Computational notebook: antibody heavy- and light-chain variants against an Xre/MbcA/ParS-like antitoxin domain

The target was a protein from Parazoarcus communis annotated as an antitoxin with an Xre/MbcA/ParS-like toxin-binding domain; the sequence used may be only one domain of it. The binder was an antibody Fv, a heavy-chain and a light-chain variable domain. Every structure and every change in binding described here was calculated by a model; none was measured in an experiment. Residues are numbered sequentially along each chain.

Target sequence: MCLRDTAAMKLTRRRAMDCETLPDFSRLSEDERASYIDELAHDVWSDSDAAVQYLTTPSKHFGGVSPVDISRSSDGASKVCIQLFRLYYGIFQ
Starting design: VH: QVQLQQSGPGLVKPSQTLSLTCGISGDSITSRNVSWNWLRQSPSRGLEWLGRTLYRERWHNDYAVSMKSRITINPDTSRNQFSLQLNSVTPEDTAVYYCARLRWTLTPDFGAPLDVWGRGTLVTVSS VL: QSVLTQPPSASGTPGQRVTISCSGSSSNIGSNSVNWYQQVPGKPPKLLIYYNNKRPSGVSDRFSGSKSGTSASLAISGLQSEDEADYYCEAGEDGSASLVFGGGTKLTVL

Predicted complex (target, then binder):
């Protein structure tokens, strides 16, 4: 079984193994979801101020809720994660 | 300040390969949150997106479904340029070809405009 | 045929307000923001409106955009002779790097 690399490594390439999936956020705690999403956003934006601005800014894509707030739930974290993958590759929705 | 300089031949014979180059000044081809795109425009088909390349630790290419059997986009970091190759051309490939930068912002809004365009290159496919 | 539908032409007299419609589907306009480009004859397209309703620096506030459902609209107020051009709408396809365009609208200023 492959080991989990950072979220950024999963975004751009597979590290050592063929394990490129979204985490099952329903099996993570609220703190683990928040940490994963925070780390992923910082890898996508590369600038910590930009990442924090993304995470804390209410978004129409999330019904006026910020990415950090909606990611408290498993479904919300999944939506934010997918959005971050798409932003990293310039594939929009 | 960002400018795209296109070059390449304007006449290509049927069944040959169309080849164009786009040089970038005022920006880096490896810049984050941008992609480098080829488009074309003809009176009969209007504006069509052909494909793009972008750098994220490695090069990633995406092509229009209708074109992907014939198209290649090659980045060249040493020259800060990217090229278009379109194989097996027919008169229906006659068009003005554009390179363009697509840039998305650091906000949560989705979608990104083609904010910088080359001047265009008329390519005629004729015997 | 273009993926997004625009009227092929529009017209107005100086000082009037003109709108140009753009119709798509749930997989493009319904899912992604709409961009608008102005093309003066002999020149490349130029970004006019992005993210549905935002203007880049240097674009007059006479130009405005909106989006509702799977449709978008470009409005030009205080019409001027230099507004005579072709206008194109564009959106990304959902979950894709692909862009789709309208067929363009030729605006004539009478």

The site combined helix and loop surfaces. The starting heavy chain reached target residues D43 to S46, H61 and the stretch from L87 to F92, with E57 forming a salt bridge to target R15 at one edge. The light chain sat over target F92 and Q93. Much of the surface was aromatic, with W45, Y88, Y89 and F92 all in contact, and the binder also used the target's exposed backbone. This starting design served as the first template.

The first variant carried the light-chain mutation G95A, and its predicted binding was greatly reduced. In the template, G95 made a backbone-to-backbone hydrogen bond with target F92. The model could not place A95 reliably, so its contacts are unknown. Possibly even a methyl group was too much where the two backbones met. The template was kept.

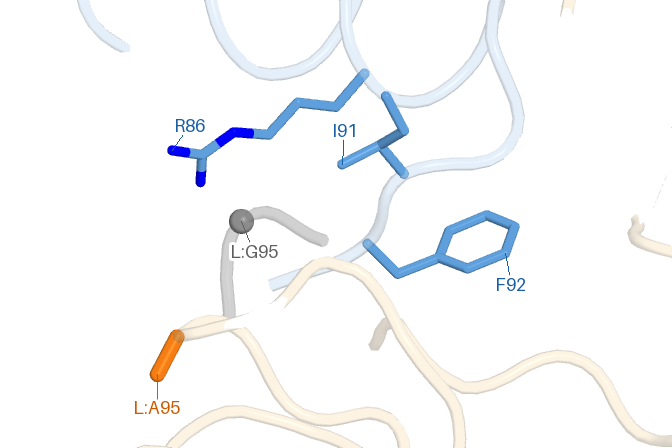
Close-up of light-chain G95A laid onto the earlier design's pose, with the old side chain gray, the new one orange and target residues R86, I91 and F92 blue. Throughout, dashed lines are the polar contacts of just the one model drawn; a bond that most other predictions lack is treated as absent in the text.

Next came the heavy-chain mutation L106W, which was predicted to bind far more tightly. L106 had packed on target W45 alone, whereas W106 covered W45, A50, Q53, Y54 and T57. Heavy-chain N33 also gained hydrogen bonds to S46 and to the backbone of V44, while E57 lost its salt bridge with R15. The larger aromatic surface probably suited this broad, partly aromatic patch. This variant became the new template.

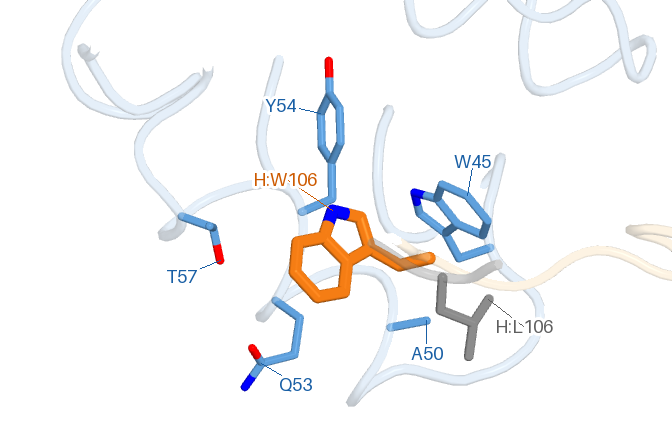
Close-up of heavy-chain L106W, with target residues W45, A50, Q53, Y54 and T57.

Heavy-chain D109Y and light-chain G95F were then combined, and the pair was expected to hurt binding badly. D109 had formed a salt bridge with target K60, which an uncharged tyrosine cannot replace. G95 had only grazed I91, F92 and Q93 in this template. Neither new side chain was placed with confidence, and the pair alone could not show which mutation did the harm. The template stood.

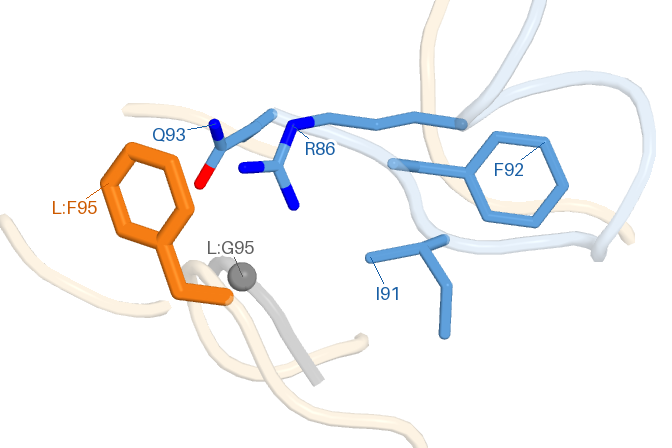
Close-up of light-chain G95F laid onto the earlier design's pose, with target residues R86, I91, F92 and Q93.

Heavy-chain P113T was paired with light-chain G95F, and predicted binding again fell by a wide margin. Position 113 had no steady target contact before or after, and F95 still only skimmed I91, F92 and Q93. The binder shifted on the target, however, and heavy-chain W104 lost its packing on Y89 while F110 lost H61. Those losses fit the result, but they do not assign it to either mutation. The template was unchanged.

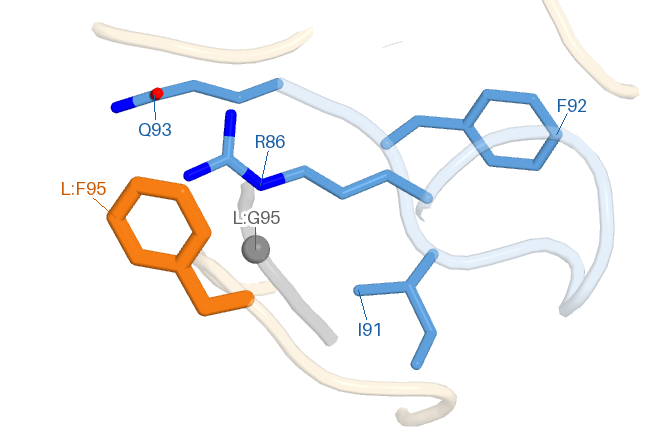
Close-up of light-chain G95F, made together with heavy-chain P113T, with target residues R86, I91, F92 and Q93.

The heavy-chain mutations N33T and W106M were made together, and the variant was predicted to bind more weakly. N33 had hydrogen-bonded to S46 and to the backbone of V44 and S46; T33 held no steady contact. M106 packed on V44, W45 and Y88, and its own backbone hydrogen-bonded to W45, but it no longer reached A50, Q53, Y54 or T57. New light-chain contacts with F92 did not make up the difference. Lost polar contacts and a smaller packing surface may both have counted. The earlier template was retained.

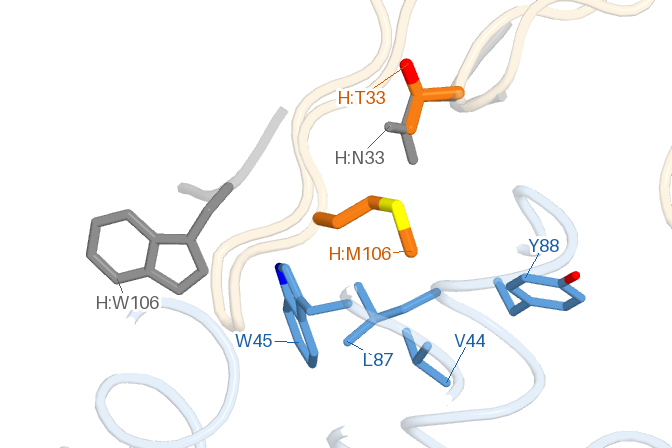
Close-up of heavy-chain N33T and W106M, with the old binder laid onto the new pose and target residues V44, W45, L87 and Y88.

Heavy-chain R52Q and F110S formed the next variant, for which a large loss of binding was predicted. R52 had hydrogen-bonded to the backbone of Y89, and Q52 merely brushed Y89 and G90. F110 had packed on Y54, H61, Q83, L87 and F92; S110 kept only a hydrogen bond to the backbone of Q93. Serine is too small and polar to replace that packing, though the share of the loss due to each mutation remained open. Neither mutation was carried forward.

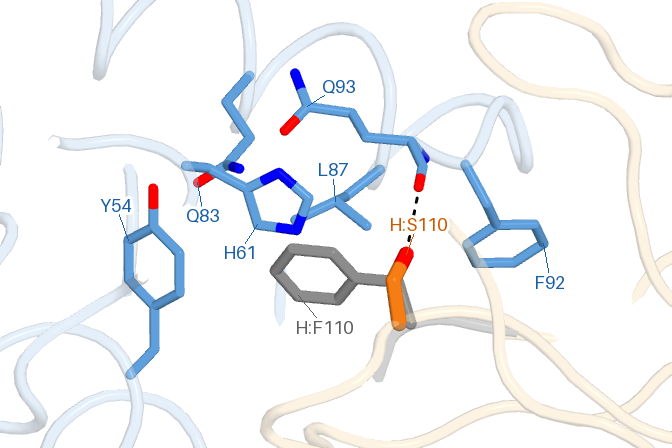
Close-up of heavy-chain F110S, with target residues Y54, H61, Q83, L87, F92 and Q93.

Light-chain G95F was then tested alone, and predicted binding was again greatly reduced. This showed that the mutation was harmful in this template without any partner. F95 had no reliable placement, so the contacts give no direct explanation. As with alanine, an added side chain may not have been tolerated here, and phenylalanine is much bulkier. The template kept its glycine.

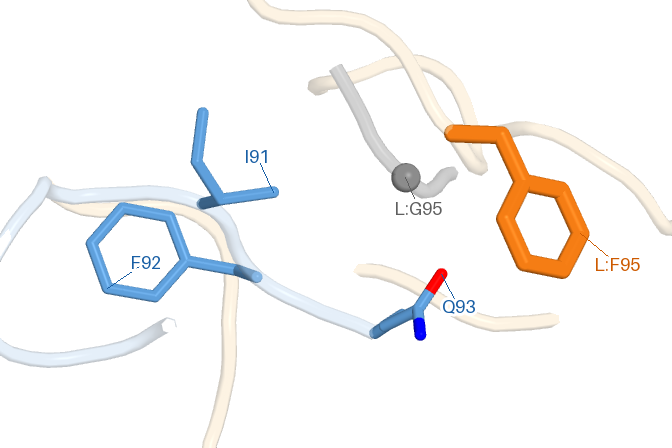
Close-up of light-chain G95F laid onto the earlier design's pose, with target residues I91, F92 and Q93.

Heavy-chain E57L was expected to weaken binding severely. E57 had formed a salt bridge with R14, a hydrogen bond with Y88 and packing on D18; L57 kept only the packing on D18. Leucine has no charge to pair with the arginine, which probably mattered. The light chain picked up contacts with F92, but heavy-chain W104 lost its own packing there. E57 stayed in the template.

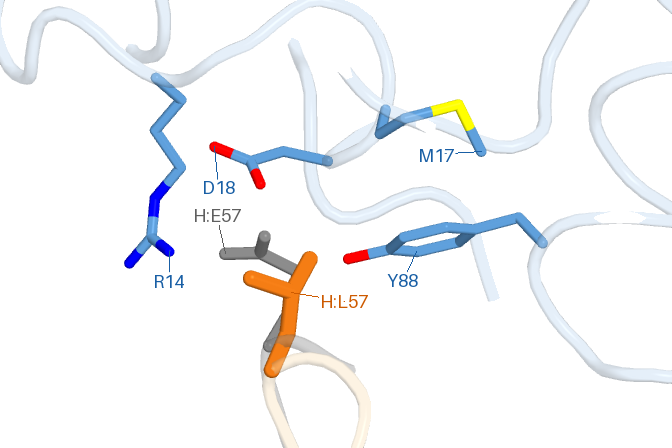
Close-up of heavy-chain E57L, with target residues R14, M17, D18 and Y88.

The heavy-chain mutations R32K and N33T were introduced together, and predicted binding was reduced, though less drastically than for E57L. R32 had hydrogen-bonded to the backbone of H42 and D43 and packed on S46, while K32 kept only the bond to D43. T33 again lost every steady contact made by N33. The loss of polar contacts offers a plausible reason, but the two effects cannot be separated. The template did not change.

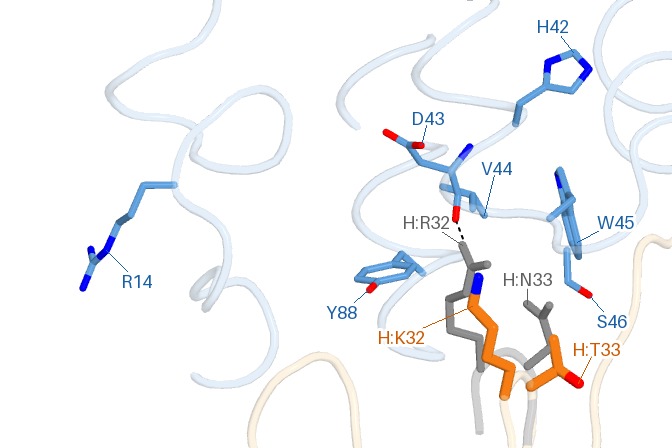
Close-up of heavy-chain R32K and N33T, with target residues R14, H42, D43, V44, W45, S46 and Y88.

Heavy-chain L54I was combined with light-chain S96F, and the variant was predicted to bind much more weakly. I54 still packed on Y89 as L54 had, and position 96 only grazed I91 in either form. The sole listed loss was the hydrogen bond between heavy-chain E57 and Y88, which seems too little to account for so large a drop. The cause was left open, and the template was kept.

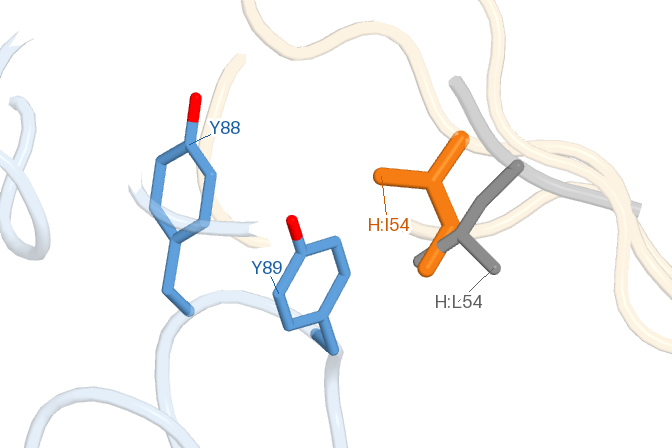
Close-up of heavy-chain L54I, with target residues Y88 and Y89.

Two light-chain mutations, N32P and S96N, were made together, and predicted binding improved clearly. Neither changed residue gained a firm contact: P32 lightly touched F92, and N96 lightly touched I91. The gain appeared next door, where light-chain S31 now hydrogen-bonded to the backbone of Q93. Proline is more rigid than asparagine and may have favored that arrangement, but the credit belonged to the pair. This variant became the template.

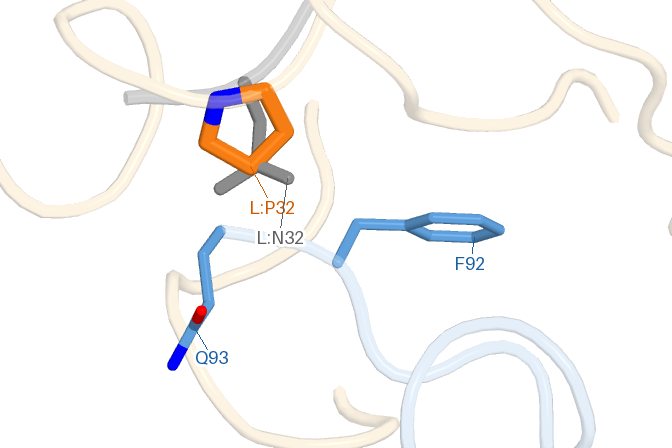
Close-up of light-chain N32P, made together with S96N, with target residues F92 and Q93.

Light-chain P32N put asparagine back while leaving N96 in place, and predicted binding dropped sharply. P32 therefore mattered in this template, despite its slight contact with F92. N32 was not placed with confidence, so the contacts could not say why. Proline was retained.

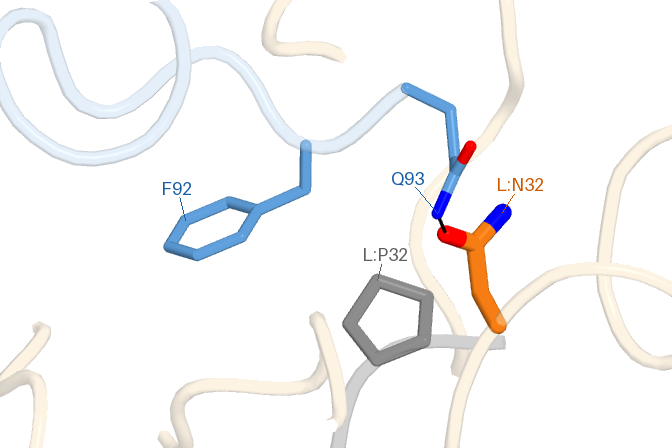
Close-up of light-chain P32N, with target residues F92 and Q93.

Heavy-chain E57R and G111V were tested together, and the predicted loss was large. E57 had packed on R14 and D18, paired its charge with R14 and hydrogen-bonded to Y88; G111 had only touched F92 lightly. The model gave no dependable position for either replacement. Arginine would put like charge beside the target's R13 to R15 cluster, a likely problem, although G111V may have contributed. The template was untouched.

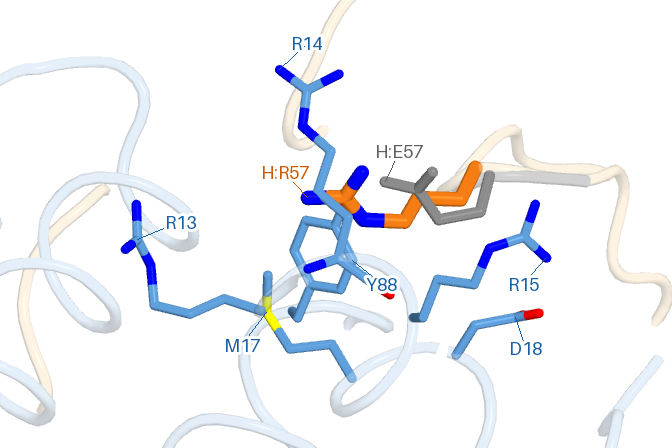
Close-up of heavy-chain E57R laid onto the earlier design's pose, with target residues R13, R14, R15, M17, D18 and Y88.

Light-chain P32N and G95F were then combined, and predicted binding was again far weaker. In this template G95 made its backbone-to-backbone hydrogen bond with F92, as in the starting design. Neither N32 nor F95 was placed reliably. The result agreed with the single mutations, each of which had been harmful by itself. Both template residues were kept.

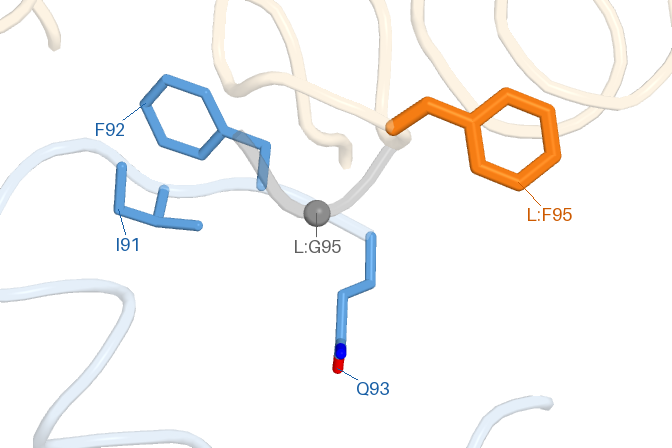
Close-up of light-chain G95F, made together with P32N, laid onto the earlier design's pose with target residues I91, F92 and Q93.

Heavy-chain W106L restored the original leucine, and much weaker binding was predicted. L106 packed on W45 and A50 but lost Q53, Y54 and T57. The binder shifted, and the hydrogen bonds from N33 to V44 and S46 disappeared. A smaller side chain without an aromatic ring probably covered too little of the patch. W106 remained.

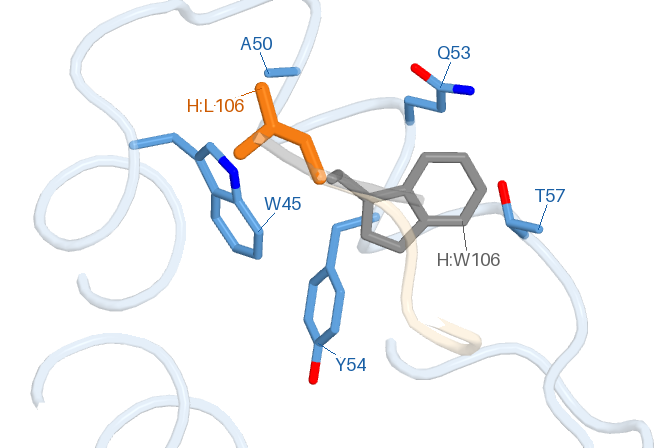
Close-up of heavy-chain W106L, with target residues W45, A50, Q53, Y54 and T57.

Heavy-chain R52K kept the positive charge, yet the variant was expected to bind far more weakly. K52 still hydrogen-bonded to the backbone of Y89, so the direct contact does not explain the result. Elsewhere, E57 lost its salt bridge with R14 and W104 lost its packing on Y89, which may account for part of it. The template was not replaced.

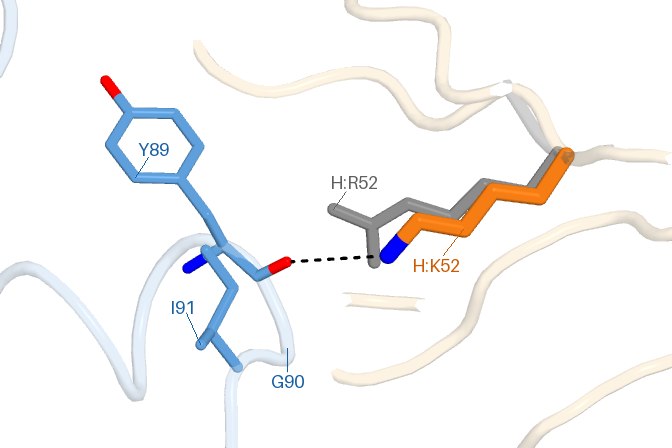
Close-up of heavy-chain R52K, with target residues Y89, G90 and I91.

The best design overall was therefore the template carrying heavy-chain L106W with light-chain N32P and S96N. It was predicted to bind far more tightly than the starting design, and the model's confidence in its interface was moderate.

Final design: VH: QVQLQQSGPGLVKPSQTLSLTCGISGDSITSRNVSWNWLRQSPSRGLEWLGRTLYRERWHNDYAVSMKSRITINPDTSRNQFSLQLNSVTPEDTAVYYCARLRWTWTPDFGAPLDVWGRGTLVTVSS VL: QSVLTQPPSASGTPGQRVTISCSGSSSNIGSPSVNWYQQVPGKPPKLLIYYNNKRPSGVSDRFSGSKSGTSASLAISGLQSEDEADYYCEAGEDGNASLVFGGGTKLTVL

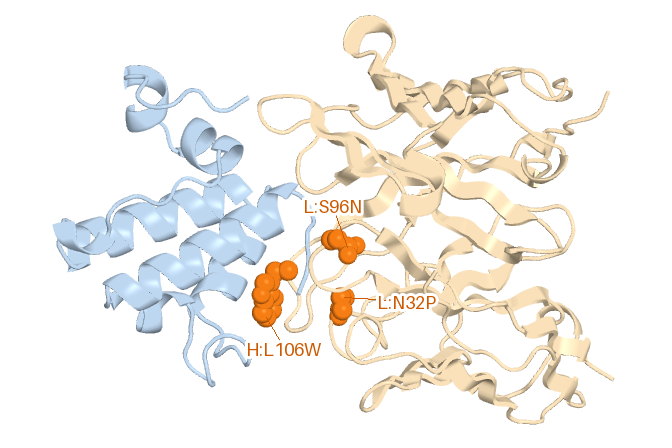
The whole final complex, with the target pale blue, the binder pale orange and the side chains that differ from the start shown as orange spheres.

Taken together, the predictions favor a large aromatic side chain at heavy-chain 106, where tryptophan spread over W45, A50, Q53, Y54 and T57. Leucine alone was much worse there, and methionine was worse in company with N33T. They also favor an acid at heavy-chain 57, facing the target's arginines; leucine lost that pairing, and arginine fared badly alongside G111V. Arginine is preferred at heavy-chain 52, since even lysine was costly, for reasons the contacts only partly show.

On the light chain, the predictions favor glycine at 95, close to the backbone of F92, and warn against adding any side chain there. Proline at 32 is favored with N96 present, while the value of N96 itself was never isolated. Support is less certain for asparagine at heavy-chain 33, arginine at 32, phenylalanine at 110 and aspartate at 109, because each was changed only alongside another mutation. Their contacts still suggest keeping polar groups near V44 to S46, an aromatic ring against L87 and F92, and a negative charge near K60. What to avoid, on these predictions, is shrinking the aromatic packing, removing or reversing the charge facing R14, and crowding the tight contact at F92.